How does an antibody hold a surface made mostly of loops and crowded with acidic side chains? Carboxylates and exposed backbone are well served by water, and a binder has to repay whatever hydration it takes away. That is the problem posed by this site on a cupin type-2 domain-containing protein from Croceibacterium.

The target sequence: MAVFNKDIIAQTTKNTHWQKEVYYDEQCQIVMMHIEPGMDIGEETHEADQTTFFVSGEGQAVIDGSKTKVSENHLIVIPKGANHNIINKGDEPLKLFTIYSPPAEPEGVSFKTKEEAEEAEDD

The starting antibody Fv: VH: EVQLVESGGGLVQPGGSLRLSCAASGFTISSSYIHWVRQAPGKGLEWVASINPRTGGTSYADSVKGRFTISADTSKNTAYLQMNSLRAEDTAVYYCARASHVKGYFGRLTLIIDYWGQGTLVTVSS VL: DIQMTQSPSSLSASVGDRVTITCRASQSIRKYLAWYQQKPGKAPKLLIYSADKLYSGVPSRFSGSRSGTDFTLTISSLQPEDFATYYCQQNKNSPYTFGQGTKVEIK

Here is the predicted structure of the unmutated complex.
């Protein structure tokens, strides 16, 4: 049985997909994100707790209206049911990975752009 | 069984203050968002403020930022709207409303306003 | 802020008529749109959420639809209890703005 073991900082640094899953099981899902300058994730609320680690870039997390600056090496925990947004405030991509507990995206989620992700969600 | 009862409305002079209360029963306010929505006489609905009593997070309409404060006391199962520096255009019926999560796209929650109080009238006039 | 523009502002209709009310968002709100009914002297009631989902207990003659940033509330066969003012609200981003309302009156 192979154990999931990856250099997640290196993987997230290389990632250029808007969303890219790297791990999935019944209790845990890990998704990398790449947010271009001038973009945000958009207000969302998940049925899962969400632990987000910021690998590079500068941004703002808005959690139930409370604004917090986020950047390299910051970790935030957003409890399930809390409305939130992550906004790229810098001139470089905002790169992060999120651990959902339990999964909050479809298994195997992979979208190159925000537009693709939103189109799939709106179906 | 779910009920929201607003109180504290009345007549107040411009520049004055008033505190509205929203007493909840039939549910625990920490399990949902609480909104204040107002309606000026003969006019439409205007969202004013929201609080998540679990996190304490708040948000406000631009028209009331800096003047109004929404809060919650979970031990009393009650939300509040403190209104300061009142203006004539703040004259309205103020509704307290519960916003609850329903499931949307996989893993997503959508917020819907599923219960409203009957409102309390605030009149700002000299 | 996202502006919600309803049309018409009022309409007159007879019992049994098909009634259509529209709401346009000033920018994409995807499907984060709700419809409320309000009768005189009463608090609003939720009808439709997520653009096209019927809230529990709401009669099936009510339906909602979306085309881009245009949203429609339809009452397939107007009943006497449906004379009211109808509001759309976007809940994509705060501030969670309402449309101006559409008053449905008896002809």
């Amino acid at each position: 049985m192979a154990v999931f073991n990856k250099d997640i900082i290196a993987q997230t640094t290389k990632n250029t997909h808007w969303q890219k899953e790297v791990y999935y099981d019944e209790q845990c899902q890990i998704v990398m994100m790449h947010i271009e300058p001038g973009m945000d994730i958009g207000e969302e609320t998940h049925e899962a707790d969400q632990t987000t680690f910021f690998v590079s870039g500068e941004g703002q997390a808005v959690i139930d209206g409370s604004k917090t600056k986020v950047s390299e090496n910051h970790l935030i925990v957003i409890p399930k049911g809390a409305n939130h947004n992550i906004i790229n405030k810098g001139d470089e991509p905002l790169k992060l990975f999120t651990i959902y507990s339990p999964p909050a995206e479809p298994e195997g989620v992979s979208f190159k752009t925000k537009e693709e992700a939103e189109e799939a969600e709106d179906d | 069984e779910v009920q929201l009862v607003e109180s504290g409305g009345g007549l107040v002079q411009p520049g004055g203050s008033l505190r509205l209360s929203c007493a909840a029963s039939g549910f625990t306010i920490s399990s949902s968002y609480i909104h204040w929505v107002r309606q000026a006489p003969g006019k439409g609905l205007e969202w004013v403020a929201s609080i998540n009593p679990r996190t304490g997070g708040t948000s406000y309409a631009d028209s009331v930022k800096g003047r109004f404060t929404i809060s919650a006391d979970t031990s009393k199962n009650t939300a509040y709207l403190q209104m300061n520096s009142l203006r004539a255009e703040d004259t309205a019926v103020y509704y307290c409303a519960r916003a609850s999560h329903v499931k949307g796209y996989f893993g997503r929650l959508t917020l819907i306003i599923d219960y409203w109080g009957q409102g309390t009238l605030v009149t700002v006039s000299s | 802020d996202i502006q919600m523009t309803q049309s018409p502002s009022s309409l007159s209709a007879s019992v049994g008529d098909r009634v259509t009310i529209t709401c346009r968002a000033s920018q994409s709100i995807r499907k984060y749109l709700a419809w409320y009914q309000q009768k005189p002297g009463k608090a609003p009631k939720l009808l439709i959420y997520s653009a096209d989902k019927l809230y529990s207990g709401v009669p099936s003659r009510f339906s909602g639809s979306r085309s881009g940033t245009d949203f429609t509330l339809t009452i397939s066969s107007l009943q006497p209890e449906d004379f009211a003012t109808y509001y759309c609200q976007q809940n994509k981003n705060s501030p969670y703005t309402f449309g101006q309302g559409t008053k449905v009156e008896i002809k």

Numbering runs sequentially along each chain, and antibody residues are marked heavy or light. All structures and binding effects described here come from prediction, with no measurement behind them. Each mutant is built on and compared with the reference, the best design up to that point.

## Heavy G107Q

Problem: Heavy G107, in CDR-H3, makes a backbone-to-backbone hydrogen bond with target E47. What happens when it becomes glutamine?

Solution: The mutant ranks worse. Glutamine only grazes target P103 and A104, the backbone bond disappears, and heavy K103 loses its salt bridge to target E47. The loop may depend on glycine's small size or backbone freedom here.

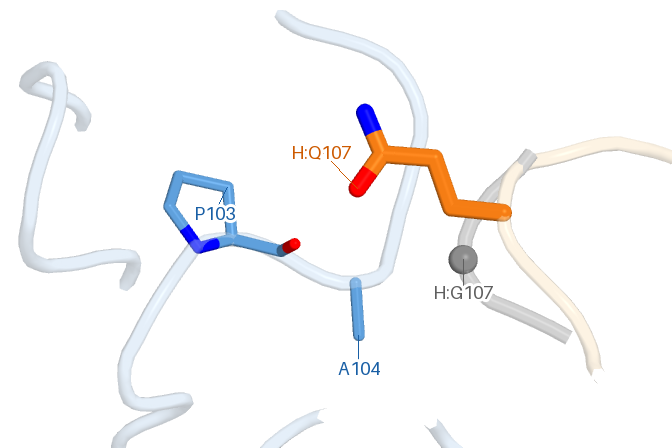
Heavy G107Q beside target P103 and A104, with the old residue in gray, the new in orange and the target in blue, as in all the close-ups. Dashes in these pictures mark polar contacts in a single prediction; a bond that most other predictions lack is treated as absent in the text.

## Heavy G57L

Problem: Heavy G57, in CDR-H2, hardly reaches target D64. How does leucine fare in its place?

Solution: Predicted affinity is much lower. Leucine packs against target I63, D64 and S66, but heavy T55 loses its hydrogen bond to D64 and heavy R54 its bond to the target K80 backbone. The added bulk probably displaces these polar neighbors.

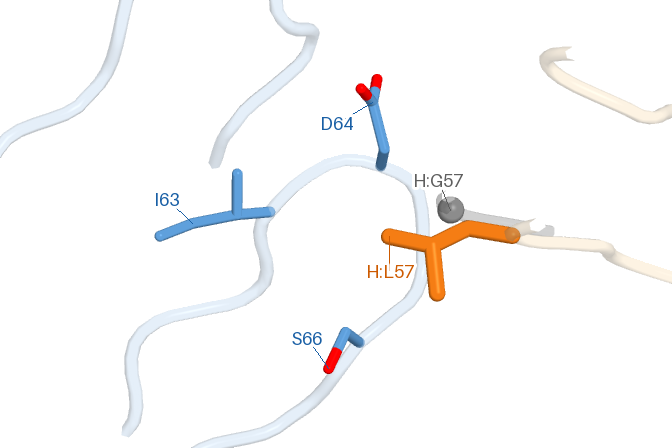
Heavy G57L with target I63, D64 and S66.

## Light S94T

Problem: Light S94, in CDR-L3, hydrogen-bonds to target E43 through its backbone. What does threonine's extra methyl group change?

Solution: The calculation favors it, and S94T enters the reference. Threonine keeps the backbone bond and adds a side-chain bond to E43, while light K92 reaches that residue's backbone. Branching may hold the hydroxyl in a useful orientation, outweighing losses such as the salt bridge from light R30 to target D122.

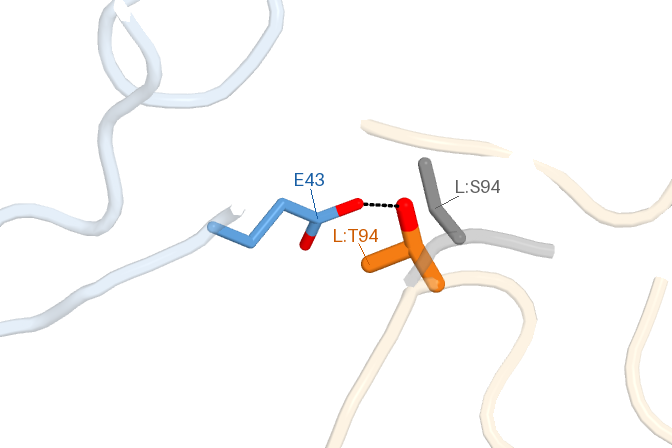
Light S94T with target E43.

## Heavy Y33P/R108N

Problem: Heavy Y33, in CDR-H1, packs against target D64 and hydrogen-bonds to it and to the G81 and N83 backbones. Heavy R108, in CDR-H3, forms salt bridges with target E44, E105 and E121 and also contacts H46 and A104. Can proline and asparagine stand in?

Solution: The result is a large predicted loss. Proline makes no lasting contact, and asparagine keeps only a hydrogen bond to target H46. Removing a cation from an acidic cluster and stripping away the tyrosine could both be costly, and this mutant cannot separate them.

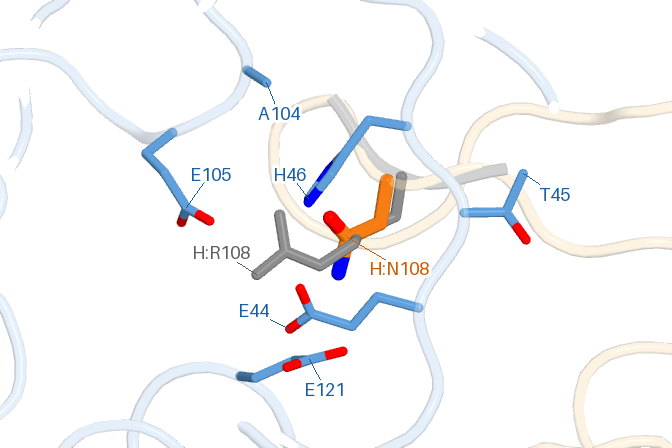
Heavy R108N with target E44, T45, H46, A104, E105 and E121.

## Heavy L109M

Problem: Heavy L109, in CDR-H3, lies against target T45, H46 and E47 and shares a backbone hydrogen bond with T45. Is methionine an equivalent?

Solution: It scores far below the reference. Methionine keeps the same contacts, although light K92 loses its bond to target E43. The contacts do not explain so large a drop; perhaps a flexible, unbranched chain fits less snugly.

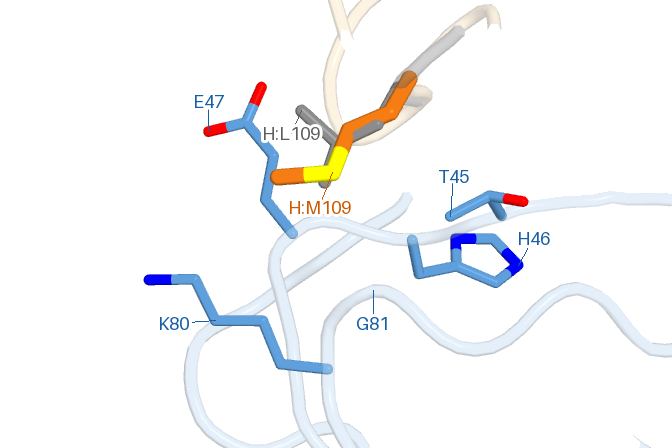
Heavy L109M with target T45, H46, E47, K80 and G81.

## Heavy Y33R/F106W

Problem: Heavy Y33 links target D64 to the G81 and N83 backbones, and heavy F106, in CDR-H3, rests on target A104, E105 and P106. What do arginine and tryptophan do there?

Solution: The pair is strongly disfavored by the calculation. Arginine forms a salt bridge with target D64 but no longer packs on it or bonds to N83. Tryptophan loses target A104. Either mutation could be responsible, and the new charge pair does not appear to compensate.

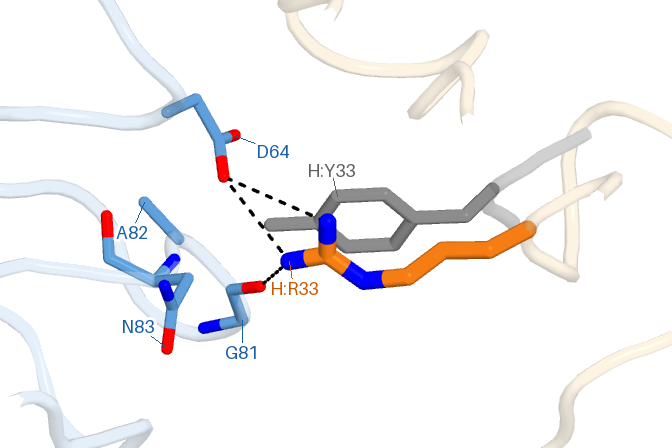
Heavy Y33R with target D64, G81, A82 and N83.

## Heavy L109S

Problem: Heavy L109 covers target T45, H46 and E47. How does a small, polar serine compare?

Solution: Serine ranks far worse. It retains the backbone bond to target T45 and hydrogen-bonds to E47, but the packing is gone, and light K92 and T94 lose bonds to target E43. An exposed hydrogen bond seems a poor substitute for leucine's fit.

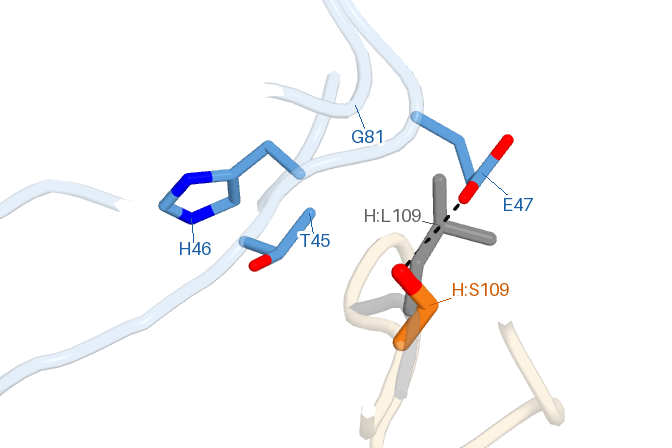
Heavy L109S with target T45, H46, E47 and G81.

## Heavy F106L with light T94R

Problem: Heavy F106 sits on target A104, E105 and P106, while light T94 hydrogen-bonds to target E43. What follows from leucine at the first position and arginine at the second?

Solution: Predicted affinity falls sharply. Leucine packs on target P106 and E121, and arginine makes a salt bridge with E43 and reaches D64 and N83. Meanwhile heavy G107 and R108 lose their hydrogen bonds to target E47 and H46. CDR-H3 may be disturbed, though this pair alone cannot say by which mutation.

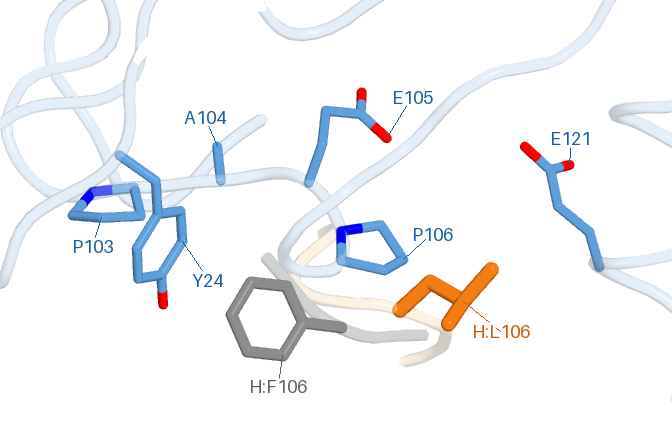
Heavy F106L with target Y24, P103, A104, E105, P106 and E121.

## Heavy L109W

Problem: Heavy L109 packs along target T45, H46 and E47. What about the much larger tryptophan?

Solution: This brings a large predicted loss. The indole extends to target K80 and G81 and hydrogen-bonds to E47, but leaves H46, and heavy R108 loses its bond to the target A104 backbone. Shape appears to matter more here than reach.

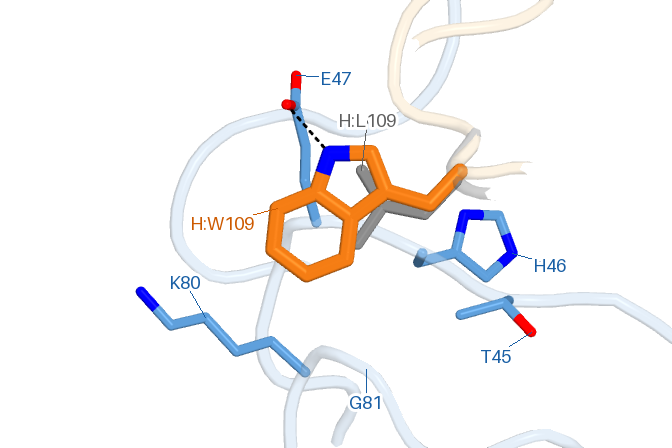
Heavy L109W with target T45, H46, E47, K80 and G81.

## Light T94Y

Problem: Light T94 binds target E43 through both backbone and side chain. Can tyrosine's hydroxyl do the same job?

Solution: The mutant scores below the reference. Only the backbone bond survives, and light K92 also lets go of target E43. The ring probably carries the hydroxyl too far out to meet the carboxylate.

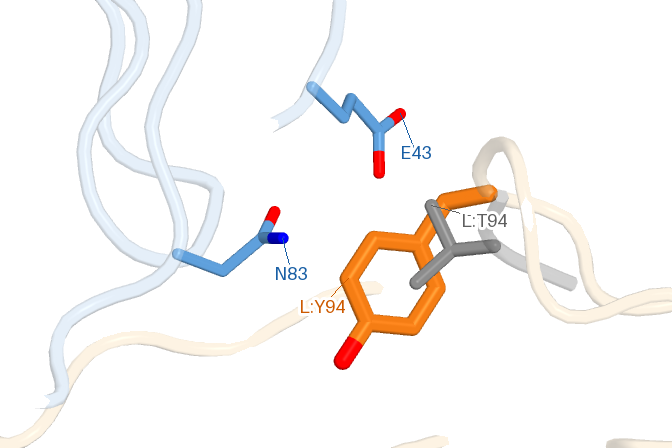
Light T94Y with target E43 and N83.

## Heavy T58A/H101L

Problem: Heavy T58, in CDR-H2, pairs its backbone with that of target D64. Heavy H101, in CDR-H3, packs on target G81 and hydrogen-bonds to its backbone. What if they become alanine and leucine?

Solution: Predicted affinity is higher, and both mutations are carried forward. Alanine preserves the backbone bond, leucine packs on target G81 without the hydrogen bond, and light N93 now touches target E43. Leucine may cost less to take out of water than histidine, but neither mutation can be credited separately.

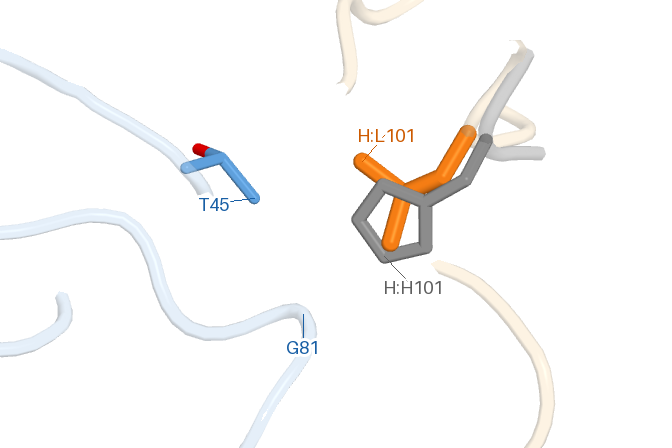
Heavy H101L with target T45 and G81.

## Heavy G104I

Problem: Heavy G104, in CDR-H3, has no persistent contact with the target. Does isoleucine there make any difference?

Solution: It ranks better and joins the reference. Isoleucine makes no lasting contact either. Light R30 gains packing on target E121, while heavy Y105 loses it and heavy R108 loses its bond to target A104. These shifts offer no clear explanation; a branched residue might steady the loop.

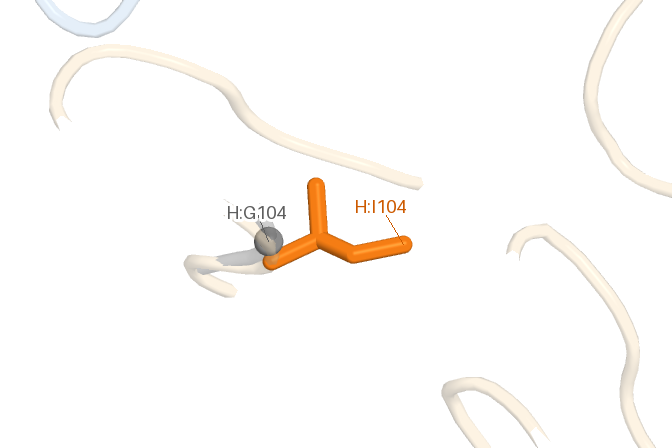
Heavy G104I, with no target residue near enough to be drawn.

## Heavy L109Y

Problem: Heavy L109 still lies across target T45, H46 and E47. How does tyrosine suit that patch?

Solution: The calculation strongly disfavors it. Tyrosine touches the same residues, yet heavy G107, heavy R108 and light K92 lose hydrogen bonds to target E47, H46 and E43, respectively. Together with methionine, serine and tryptophan, this suggests that leucine's particular shape helps seat the surrounding loops.

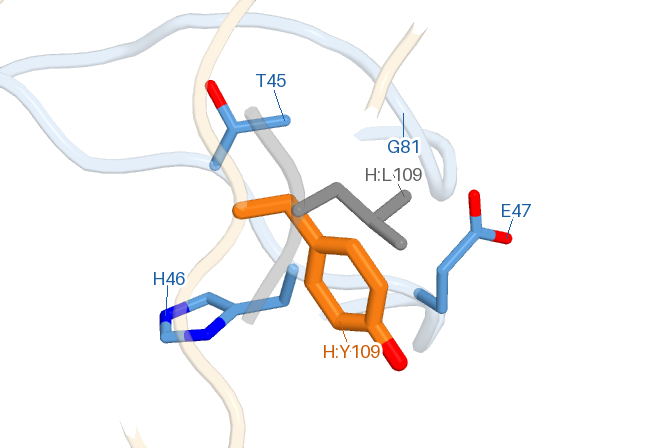
Heavy L109Y with target T45, H46, E47 and G81.

## Heavy F106L

Problem: Heavy F106 packs on target A104, E105 and P106. What does leucine do on its own?

Solution: Predicted affinity is about the same, so phenylalanine stays. Leucine touches only target P106, which may be the nonpolar contact that counts. This points to light T94R as the likelier cause of the earlier paired loss, although the reference has changed since then.

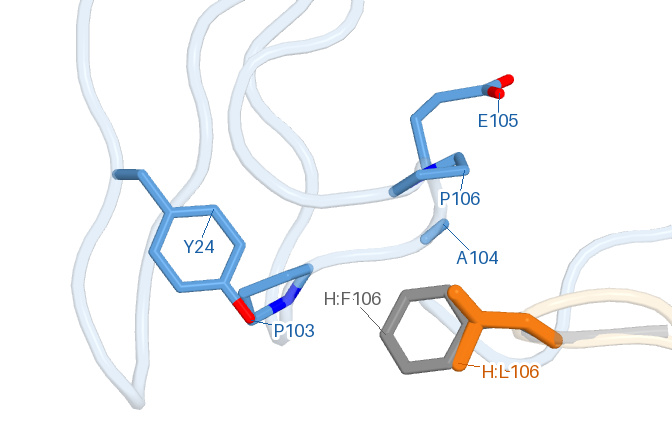
Heavy F106L with target Y24, P103, A104, E105 and P106.

## Light R30K

Problem: Light R30, in CDR-L1, forms a salt bridge with target E121, packs against it and hydrogen-bonds to its backbone. Is lysine interchangeable with it?

Solution: The mutant scores roughly level, and the reference keeps arginine. Lysine retains the salt bridge, gives up the other contacts with E121 and packs on target D122. Either cation seems able to serve this acidic tail.

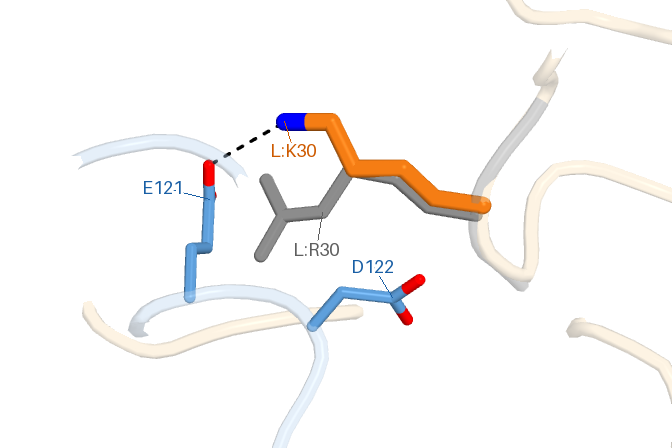
Light R30K with target E121 and D122.

## Heavy G107E

Problem: Heavy G107 meets target E47 backbone to backbone. What is the effect of glutamate here?

Solution: It is a predicted loss. The backbone bond holds and glutamate packs on target A104, but its charge lies near E47, and heavy R108 loses its bond to target H46. Repulsion may contribute, though neutral glutamine also ranks worse, suggesting that a side chain is itself a burden.

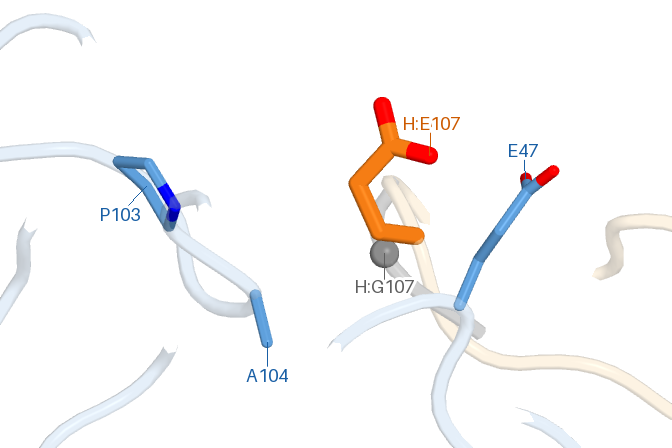
Heavy G107E with target E47, P103 and A104.

## Heavy Y33D/G107D

Problem: Heavy Y33 contacts target D64, G81 and N83, and heavy G107 bonds to the target E47 backbone. How does aspartate at both positions compare?

Solution: The mutant ranks far worse. Heavy D33 makes no stable contact, and heavy A58 loses its bond to target D64. Heavy D107 adds hydrogen bonds to the target E47 and A48 backbones but brings like charges together. Losing the tyrosine and adding acid to an acidic site are both plausible causes.

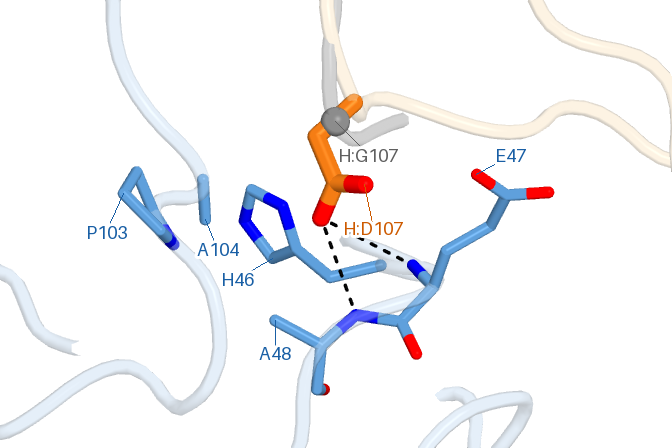
Heavy G107D with target H46, E47, A48, P103 and A104.

## What the target wants

The best design overall carries heavy T58A/H101L/G104I and light S94T. It ranks far better than the start, with a confidently predicted interface.

Its sequence: VH: EVQLVESGGGLVQPGGSLRLSCAASGFTISSSYIHWVRQAPGKGLEWVASINPRTGGASYADSVKGRFTISADTSKNTAYLQMNSLRAEDTAVYYCARASLVKIYFGRLTLIIDYWGQGTLVTVSS VL: DIQMTQSPSSLSASVGDRVTITCRASQSIRKYLAWYQQKPGKAPKLLIYSADKLYSGVPSRFSGSRSGTDFTLTISSLQPEDFATYYCQQNKNTPYTFGQGTKVEIK

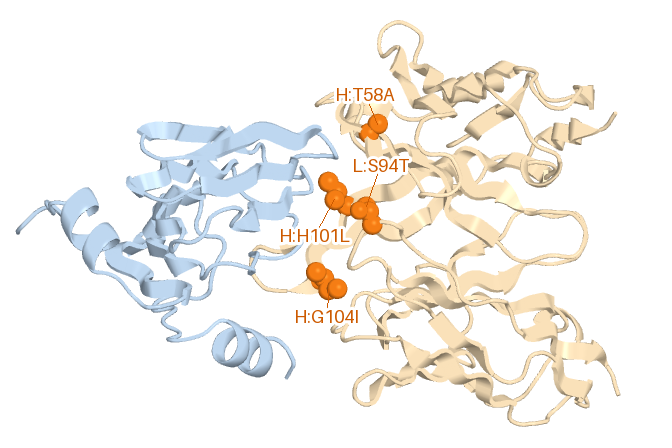
The final complex, with the target in pale blue, the binder in pale orange and side chains that differ from the start as orange spheres.

The predictions favor a close fit along target E43 to E47: a compact hydroxyl from threonine at light 94, leucine at heavy 109, and glycine at heavy 107. Cations meet the acidic groups, with heavy R108 among target E44, E105 and E121, either arginine or lysine at light 30 beside E121, and light R66 at D122.

Target D64 is held by the polar side chains of heavy Y33, N52 and T55 and the backbone of heavy A58. Every mutant replacing heavy Y33 or R108 ranks far worse, though each carries another mutation. Nonpolar residues suit heavy 106, over target P106, and heavy 104, away from direct contact. Leucine at heavy 101 is favored together with alanine at heavy 58.

The calculations argue against bulk at heavy 57 and 107, long side chains at light 94, added acid near target E47, and every tested replacement of heavy L109. New contacts are often poor compensation when the neighboring hydrogen bonds give way.